User: The target is a bacterial HEPN domain-containing protein, and the site is a mostly helical surface with adjoining loops.

Target sequence: MTKRFKDWIRQAESDLEHAGKSAKMRDFNWSCFASQQAAEKALKALYDYLGGEGWGHTIIKLLKDLPPEKVKVSEDLPGKAVYLDKLYILTRYPNGFDSGASIDFYTEREAEEAIKNAQDILSFVKAQIHQ

Starting minibinder, 82 residues: MSQSAGGSDLLREILAETGKPLSEMSYEELIDLSAILDDRVEEYMERAMEAGDPEAMREIIAEAESAFDQIADYIEEKEEEQ

The two are predicted to dock like this:
């Protein structure tokens, strides 16, 4: 029995909604993290839909390893994936500041770009899953 | 002054392994390089965390951001060229 790709899509949509809410609250680090999570889950949904399994958190790896005989990846997506992978590094690893809660590494513009890039990946995945 | 656990020359290191500069890489090679960079950053961050070396961690993050930005710039150029 294959994994349920619809559950992955629902989770990706939820993460993207959280990314938007976090950006409105000016929590741009959280917004970037949630955006990456949305893209990761969207691509894992596509793997499950194709009868395979996507591994890891690296968006560019998930994207480039899609079977080319089944999926044509839009040429504008790899740059968006690399952008999300860059943002994920900072949210995963603290920068070494003490109680560093006052340090925001990402701006509103960067969070907006992360959301847009994650939305584009989710839209791509949904188009591939089109029945 | 800062001594990192391998973060100060990150992009240069992975480029040396490929044997060519970013400017000579194809679109597909740039994509592969981005995946290699992500793996290498994770490895170096894990080592810096085990060493309890926040200066190394900061340097690795800064080098990683610079490397991702450079790779992304070349990918964008290739996308514009079709």
């Amino acid at each position: 029995m294959t994994k349920r790709f619809k559950d992955w899509i629902r989770q990706a949509e939820s993460d993207l909604e959280h990314a938007g809410k976090s950006a409105k609250m000016r929590d741009f680090n959280w917004s970037c993290f949630a955006s990456q999570q949305a893209a990761e889950k969207a691509l894992k949904a596509l793997y499950d839909y194709l009868g395979g399994e996507g591994w890891g958190h690296t968006i560019i790896k998930l994207l480039k390893d899609l079977p080319p005989e089944k999926v044509k990846v839009s040429e504008d997506l790899p740059g968006k994936a690399v952008y999300l992978d860059k943002l994920y590094i900072l949210t995963r690893y603290p920068n070494g500041f003490d109680s560093g809660a006052s340090i925001d590494f990402y701006t509103e513009r960067e969070a907006e770009e992360a959301i847009k890039n994650a939305q584009d990946i989710l839209s791509f995945v949904k188009a591939q899953i089109h029945q | 002054m800062s001594q990192s656990a391998g973060g100060s020359d990150l992009l240069r290191e992975i480029l040396a392994e490929t044997g060519k500069p970013l400017s000579e890489m194809s679109y597909e090679e740039l994509i592969d390089l981005s995946a290699i960079l992500d793996d290498r950053v994770e490895e170096y961050m894990e080592r810096a965390m085990e060493a309890g070396d926040p200066e190394a961690m900061r340097e690795i993050i800064a080098e990683a951001e610079s490397a991702f930005d450079q790779i992304a710039d070349y990918i964008e150029e290739k996308e514009e060229e079709q």

How are its mutants judged?

Advisor: Each is compared with the running best, initially the starting design, which has no reliably predicted binding position. The verdicts come from scoring modelled interfaces, so structures and outcomes alike are computed, not measured.

User: What does Tyr27→Phe/Met49→Ser/Ile75→Arg do to the binder?

Advisor: It is predicted to be damaging. Helix 2 loses a hydroxyl and a long nonpolar side chain, while helix 3 gains a charge. Neither design docks convincingly, so contacts cannot explain the difference.

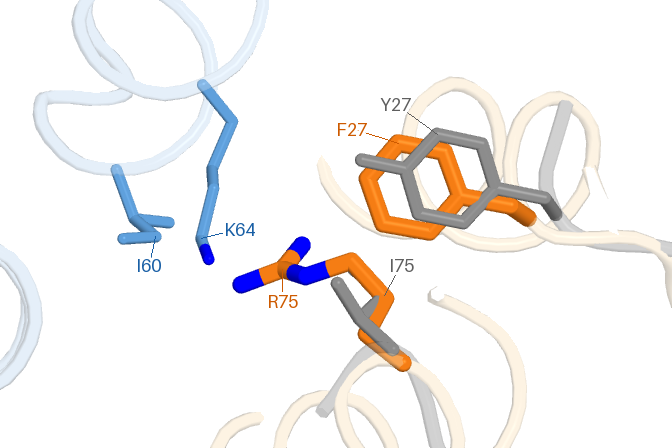
Ile75→Arg and Tyr27→Phe near target Ile60 and Lys64, with the old binder overlaid on the new pose, old side chains gray, new ones orange and target residues blue. These views use one predicted model apiece and draw its polar contacts as dashes; the description keeps to bonds found in a majority of the models.

User: And Met49→Val/Arg58→Ser?

Advisor: Predicted affinity is about unchanged. Val49 grazes target Tyr93, and Ser58, in helix 3, grazes target Ala101. The starting design stays.

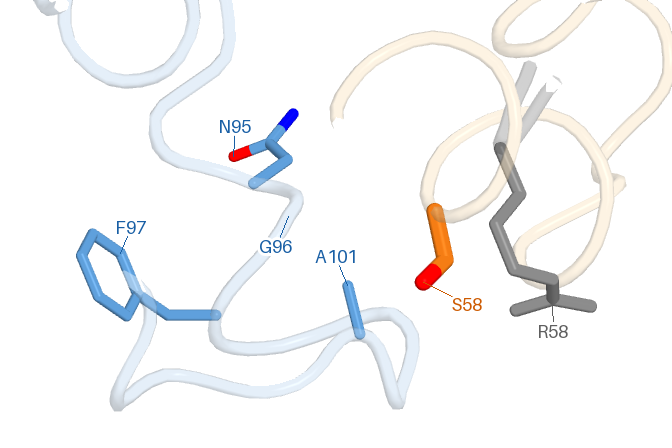
Arg58→Ser beside target Asn95, Gly96, Phe97 and Ala101.

User: What about Glu42→Val/Met57→Ser?

Advisor: This is a poorer predicted binder. It removes a helix 2 charge and shortens a helix 3 side chain, but its placement is too uncertain to suggest a cause.

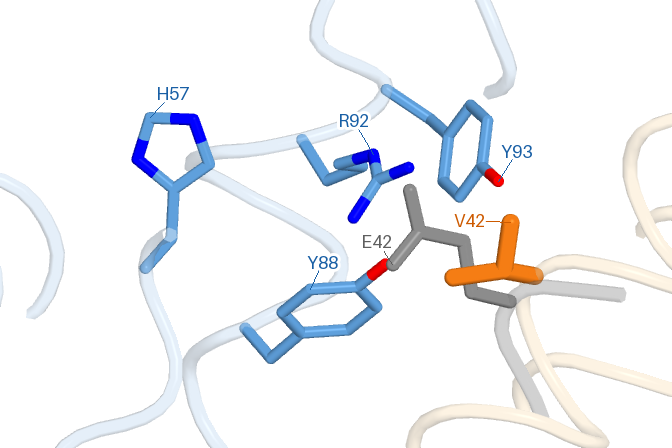
Glu42→Val with target His57, Tyr88, Arg92 and Tyr93.

User: How does Met45→Ile fare?

Advisor: Predicted affinity rises, making this the running best. Where no dependable pose existed, Ile45 in helix 2 now rests against target Tyr93. Its branched, less flexible side chain may give that loop's aromatic ring a firmer nonpolar partner.

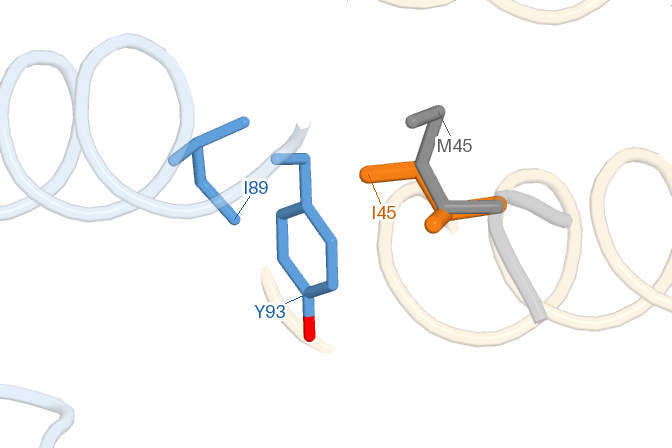
Met45→Ile beside target Ile89 and Tyr93.

User: What does Ala35→Val do?

Advisor: It is predicted to be advantageous and is kept. In helix 2, both alanine and valine lie against target Lys61, and valine may cover its hydrocarbon stem better. The contacts don't fully explain the gain, since binder Asp39 loses its salt bridge to that lysine and binder Phe68 leaves target Val82.

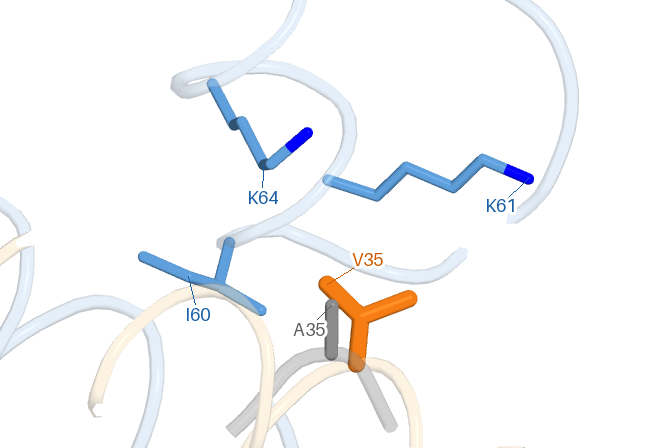
Ala35→Val with target Ile60, Lys61 and Lys64.

User: And Tyr27→Phe/Ser34→Gly, both in helix 2?

Advisor: Predicted affinity rises sharply, and both carry forward. Tyr27 meets target Pro78 and hydrogen-bonds to the backbone of target Glu75; Phe27 gives up that bond and lies against both. Ser34 skims target Ile60 and Val82, Gly34 only Ile60.

Binder Val35 gains target Ile60 and binder Phe68 gains target Val82 and Asp85, although binder Glu79 loses a hydrogen bond to the backbone of target Gly79. Removing the hydroxyls may let the helices seat more snugly, but neither mutation can be credited alone.

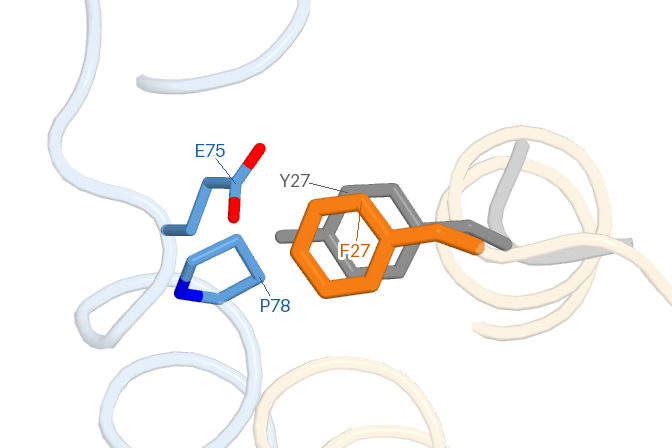
Tyr27→Phe beside target Glu75 and Pro78.

User: What happens with Glu42→Leu/Glu65→Leu?

Advisor: The pair is predicted to be tolerated, but is not adopted. Glu42 hydrogen-bonds to target His57 and Tyr93, touches Ile89 and forms a salt bridge with Arg92; Leu42 merely leans on that arginine. In helix 3, position 65 trades target Leu90 for Lys86, Ile89 and Tyr106. Packing elsewhere shifts both ways, and new nonpolar contacts may offset the lost polar ones.

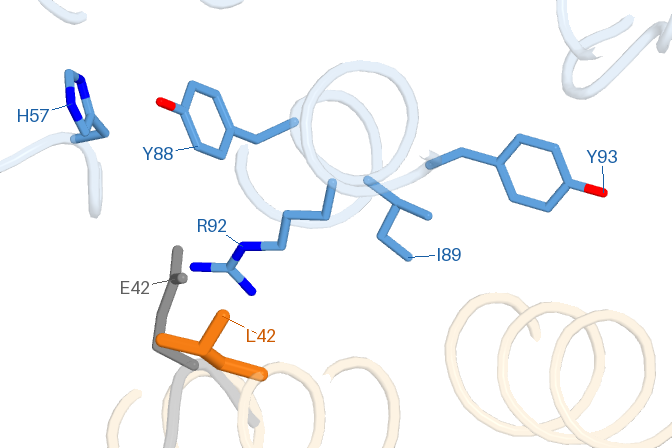
Glu42→Leu with target His57, Ile89, Arg92 and Tyr93.

User: And Arg58→Lys/Glu76→Asn/Glu79→Ala, in helix 3?

Advisor: This better predicted binder becomes the running best. Arg58 touches target Asn95 and pairs with Asp98, whereas Lys58 lies against target Phe97. Asn76 brushes target Gly79, where Glu76 has no lasting partner. Position 79 keeps target Glu75 but releases Asp76. Removing negative charge near those acids may ease repulsion, though the individual effects are unresolved.

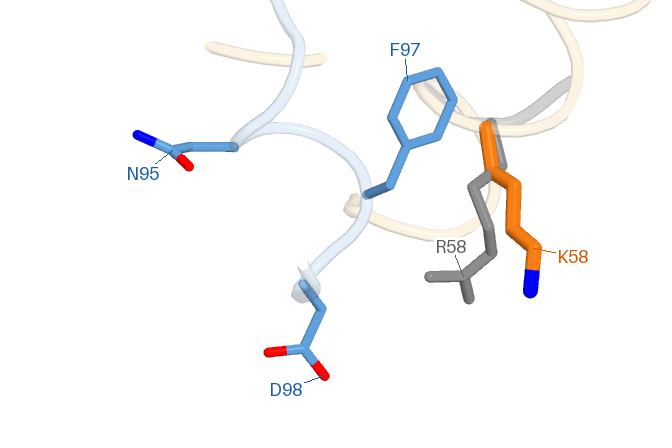
Arg58→Lys near target Asn95, Phe97 and Asp98.

User: What about Asp32→Ser?

Advisor: Predicted affinity falls steeply. Asp32 in helix 2 forms a salt bridge with target Lys64, which serine may be too short to reach. The binder shifts, and its Glu42, Glu65 and Phe68 lose their packing against target Ile89, Leu90 and Asp85, respectively.

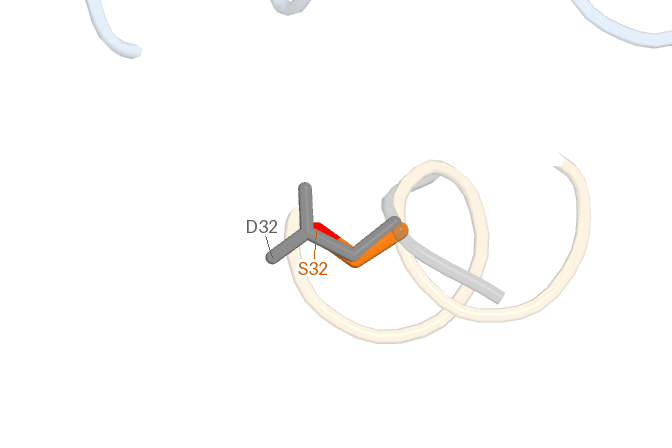
Asp32→Ser with the old binder overlaid on the new pose and no target residue close enough to draw.

User: Does Met57→Val matter?

Advisor: It is predicted to be neutral, so the running best stands. Methionine only brushes target Phe97, so valine probably sacrifices little by losing touch. Binder Ile45 also slips off target Ile89.

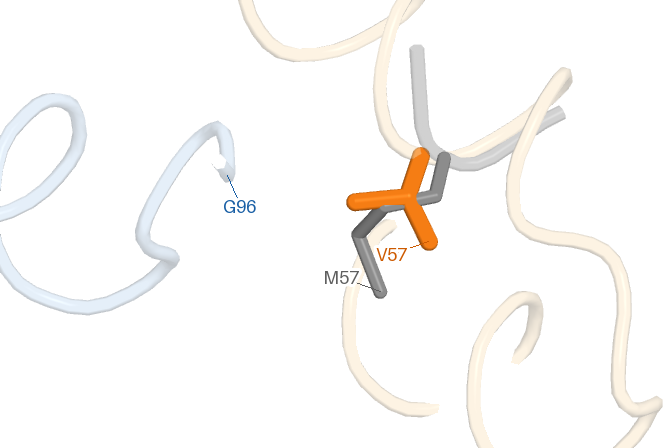
Met57→Val near target Gly96.

User: And Val35→Phe/Met49→Phe?

Advisor: This mutant is a far poorer predicted binder. Position 35 retains target Lys61 but loses Ile60, position 49 moves from target Tyr93 to Phe97, and binder Glu42 leaves target Ile89. Either ring, or both, may be too bulky for helix 2 to sit properly.

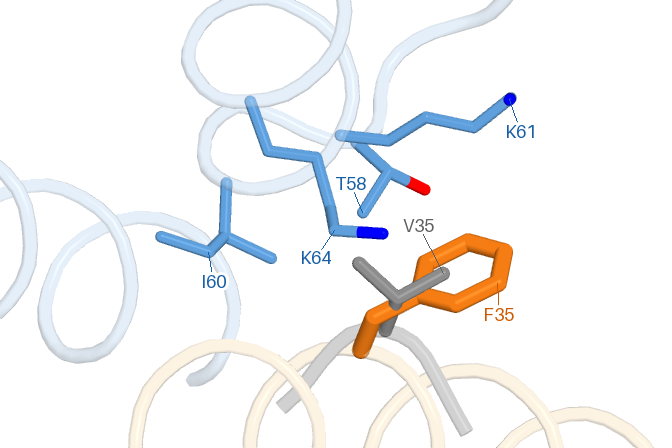
Val35→Phe with target Thr58, Ile60, Lys61 and Lys64.

User: What does Glu46→Asp do?

Advisor: Predicted affinity holds level, and the mutation is not kept. This helix 2 acid has no steady target partner at either length.

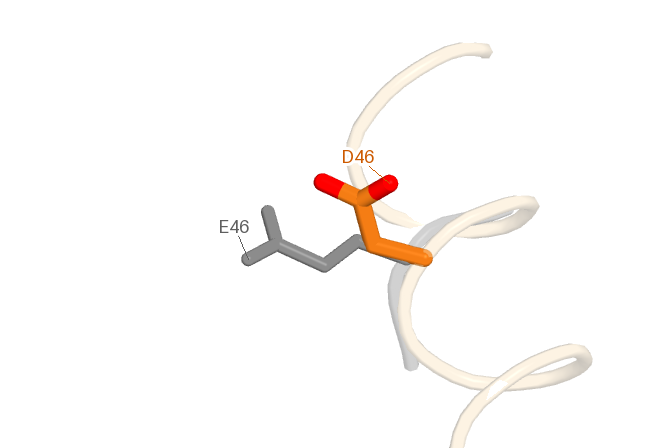
Glu46→Asp, with no target residue near enough to show.

User: How about Asp32→Asn/Asp38→Phe?

Advisor: Together they are predicted to be tolerated, without displacing the running best. Asn32 loses the salt bridge but still just reaches target Lys64. Asp38, in helix 2, hydrogen-bonds to target Thr58 but sits near the like-charged Asp85; Phe38 instead nestles against target Thr58, Asp85, Tyr88 and Ile89. Added packing and reduced repulsion may compensate for the lost bonds.

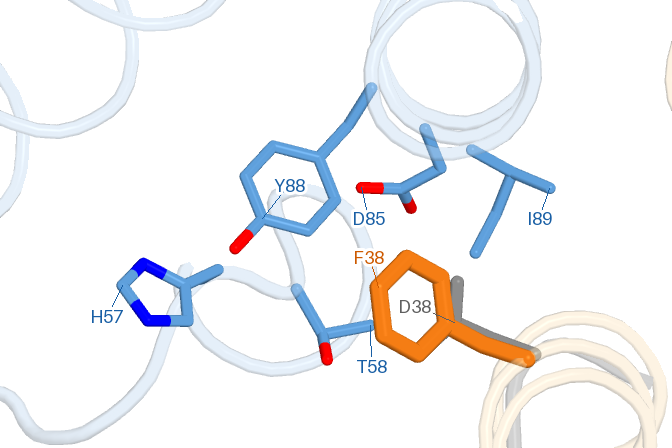
Asp38→Phe among target Thr58, Asp85, Tyr88 and Ile89.

User: And Pro54→Asp?

Advisor: Little changes in predicted affinity, so proline stays. Neither residue at this helix 3 position consistently meets the target.

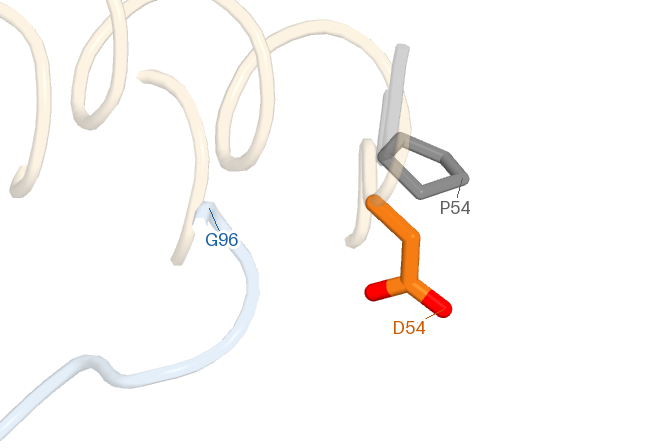
Pro54→Asp near target Gly96.

User: What about Tyr44→His/Met49→Glu/Gln70→Glu?

Advisor: It is a comparable predicted binder and is not retained. Positions 44 in helix 2 and 70 in helix 3 lack stable target contacts either way. Glu49 only skims target Tyr93, where methionine packs, suggesting that this packing is dispensable.

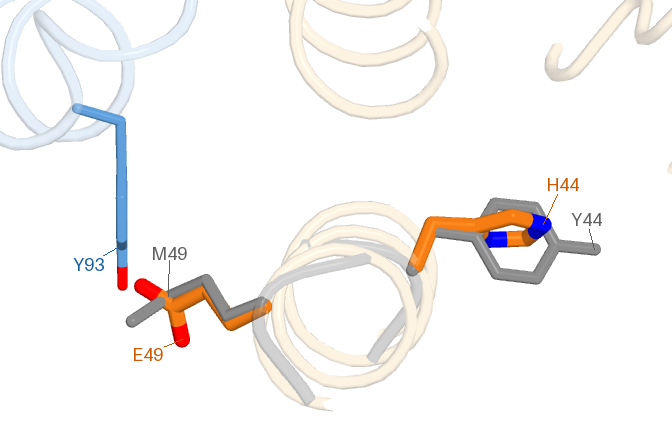
Met49→Glu and Tyr44→His with target Tyr93.

User: And Glu24→Gln/Glu46→Asp/Glu50→Ala?

Advisor: These are predicted to be tolerated, leaving the running best in place. Loop position 24 and helix 2 positions 46 and 50 have no persistent target partner before or after, which probably explains it.

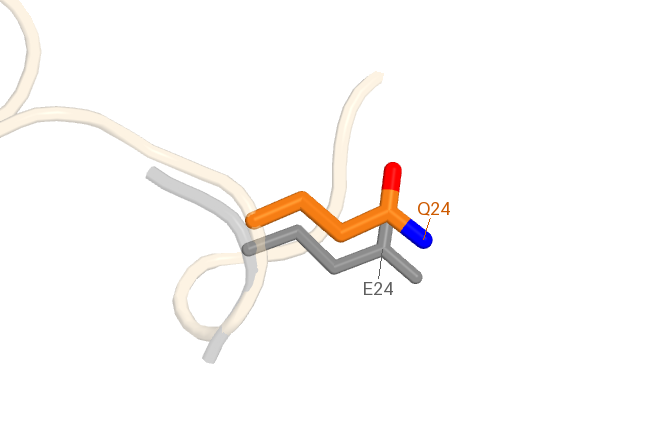
Glu24→Gln, with no target residue within drawing range.

User: How does Glu42→Leu/Asp69→Gln fare?

Advisor: Predicted affinity falls. Leu42 lies against target Ile89 and Tyr93 but forfeits the hydrogen bond to His57 and the salt bridge to Arg92. In helix 3, Gln69 replaces a salt bridge to target Lys86 with a hydrogen bond and touches target Tyr83. Binder Glu65 now pairs with that lysine, and binder Ile71 meets target Val82. Since Leu42 is tolerated alongside Leu65, the cost may lie at position 69 or in the combination.

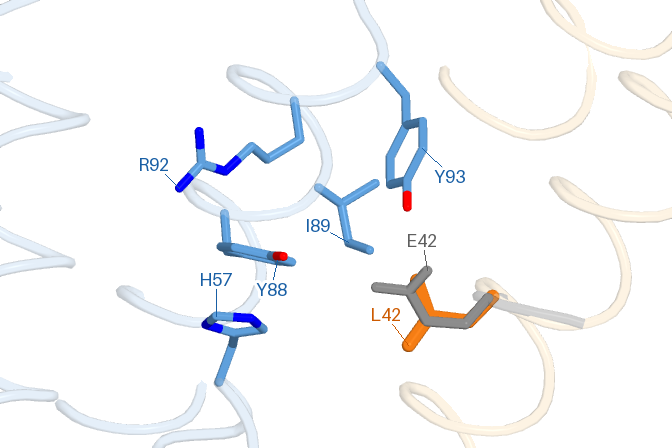
Glu42→Leu beside target His57, Ile89, Arg92 and Tyr93.

User: What about Asp69→Phe/Asn76→Leu?

Advisor: This is predicted to be severely damaging. Asp69's salt bridge to target Lys86 and Asn76's light touch on target Gly79 give way to a binder that cannot be reliably placed. Losing the charge pair is a plausible cause, but is not isolated.

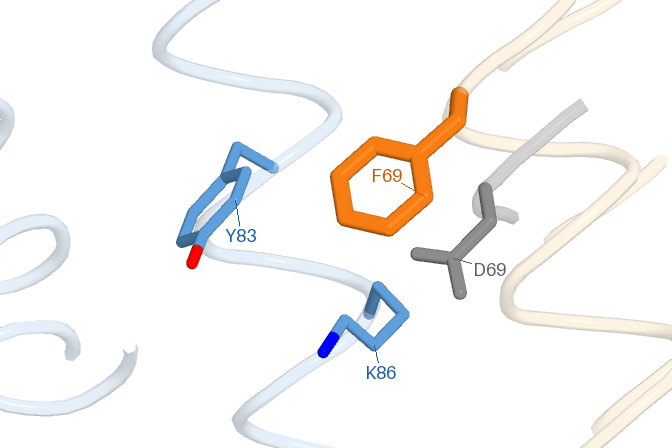
Asp69→Phe with target Tyr83 and Lys86.

User: And Phe27→Ala/Met57→Ile?

Advisor: The result is a poorer predicted binder. Ala27 loses the ring's contacts with target Glu75 and Pro78, while position 57 moves from grazing target Phe97 to resting on Pro94. Binder Glu65 and Ile71 gain target Lys86 and Val82, but binder Ile45 loses target Ile89. With valine tolerated at 57, the missing ring is the likelier cause.

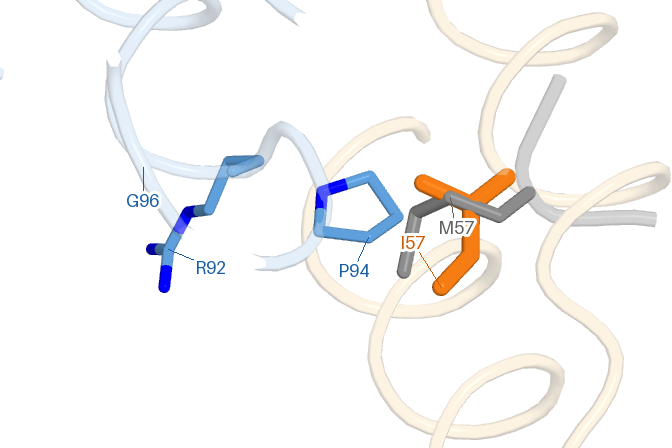
Met57→Ile near target Arg92, Pro94 and Gly96.

User: Which design is best overall?

Advisor: The one carrying Tyr27→Phe/Ser34→Gly/Ala35→Val/Met45→Ile/Arg58→Lys/Glu76→Asn/Glu79→Ala. It is a far better predicted binder than the start, with a confidently modelled interface.

Final sequence: MSQSAGGSDLLREILAETGKPLSEMSFEELIDLGVILDDRVEEYIERAMEAGDPEAMKEIIAEAESAFDQIADYINEKAEEQ

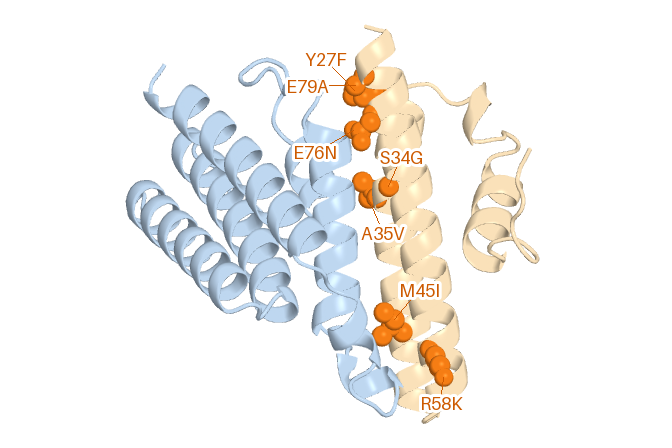
The final complex, with the target pale blue, the binder pale orange and side chains that differ from the start as orange spheres.

User: What does this target want from a binder?

Advisor: The predictions favor a closely fitted nonpolar face across helices 2 and 3. Compact, branched side chains have the most direct support: Val35 against target Ile60 and Lys61, and Ile45 against target Ile89 and Tyr93. Phe27 on target Pro78 is favored together with Gly34, as is Lys58 with uncharged residues at 76 and 79. Binder Ile31 and Phe68, never varied, add packing around target Ile60 and Val82, respectively.

The models also favor acids at binder positions 32, 42 and 69, facing target Lys64, Arg92 and Lys86, although some combinations tolerate replacing the first two. They disfavor serine at 32 and the combinations that strip the ring from 27, remove the acid at 69 or put phenylalanine at both 35 and 49.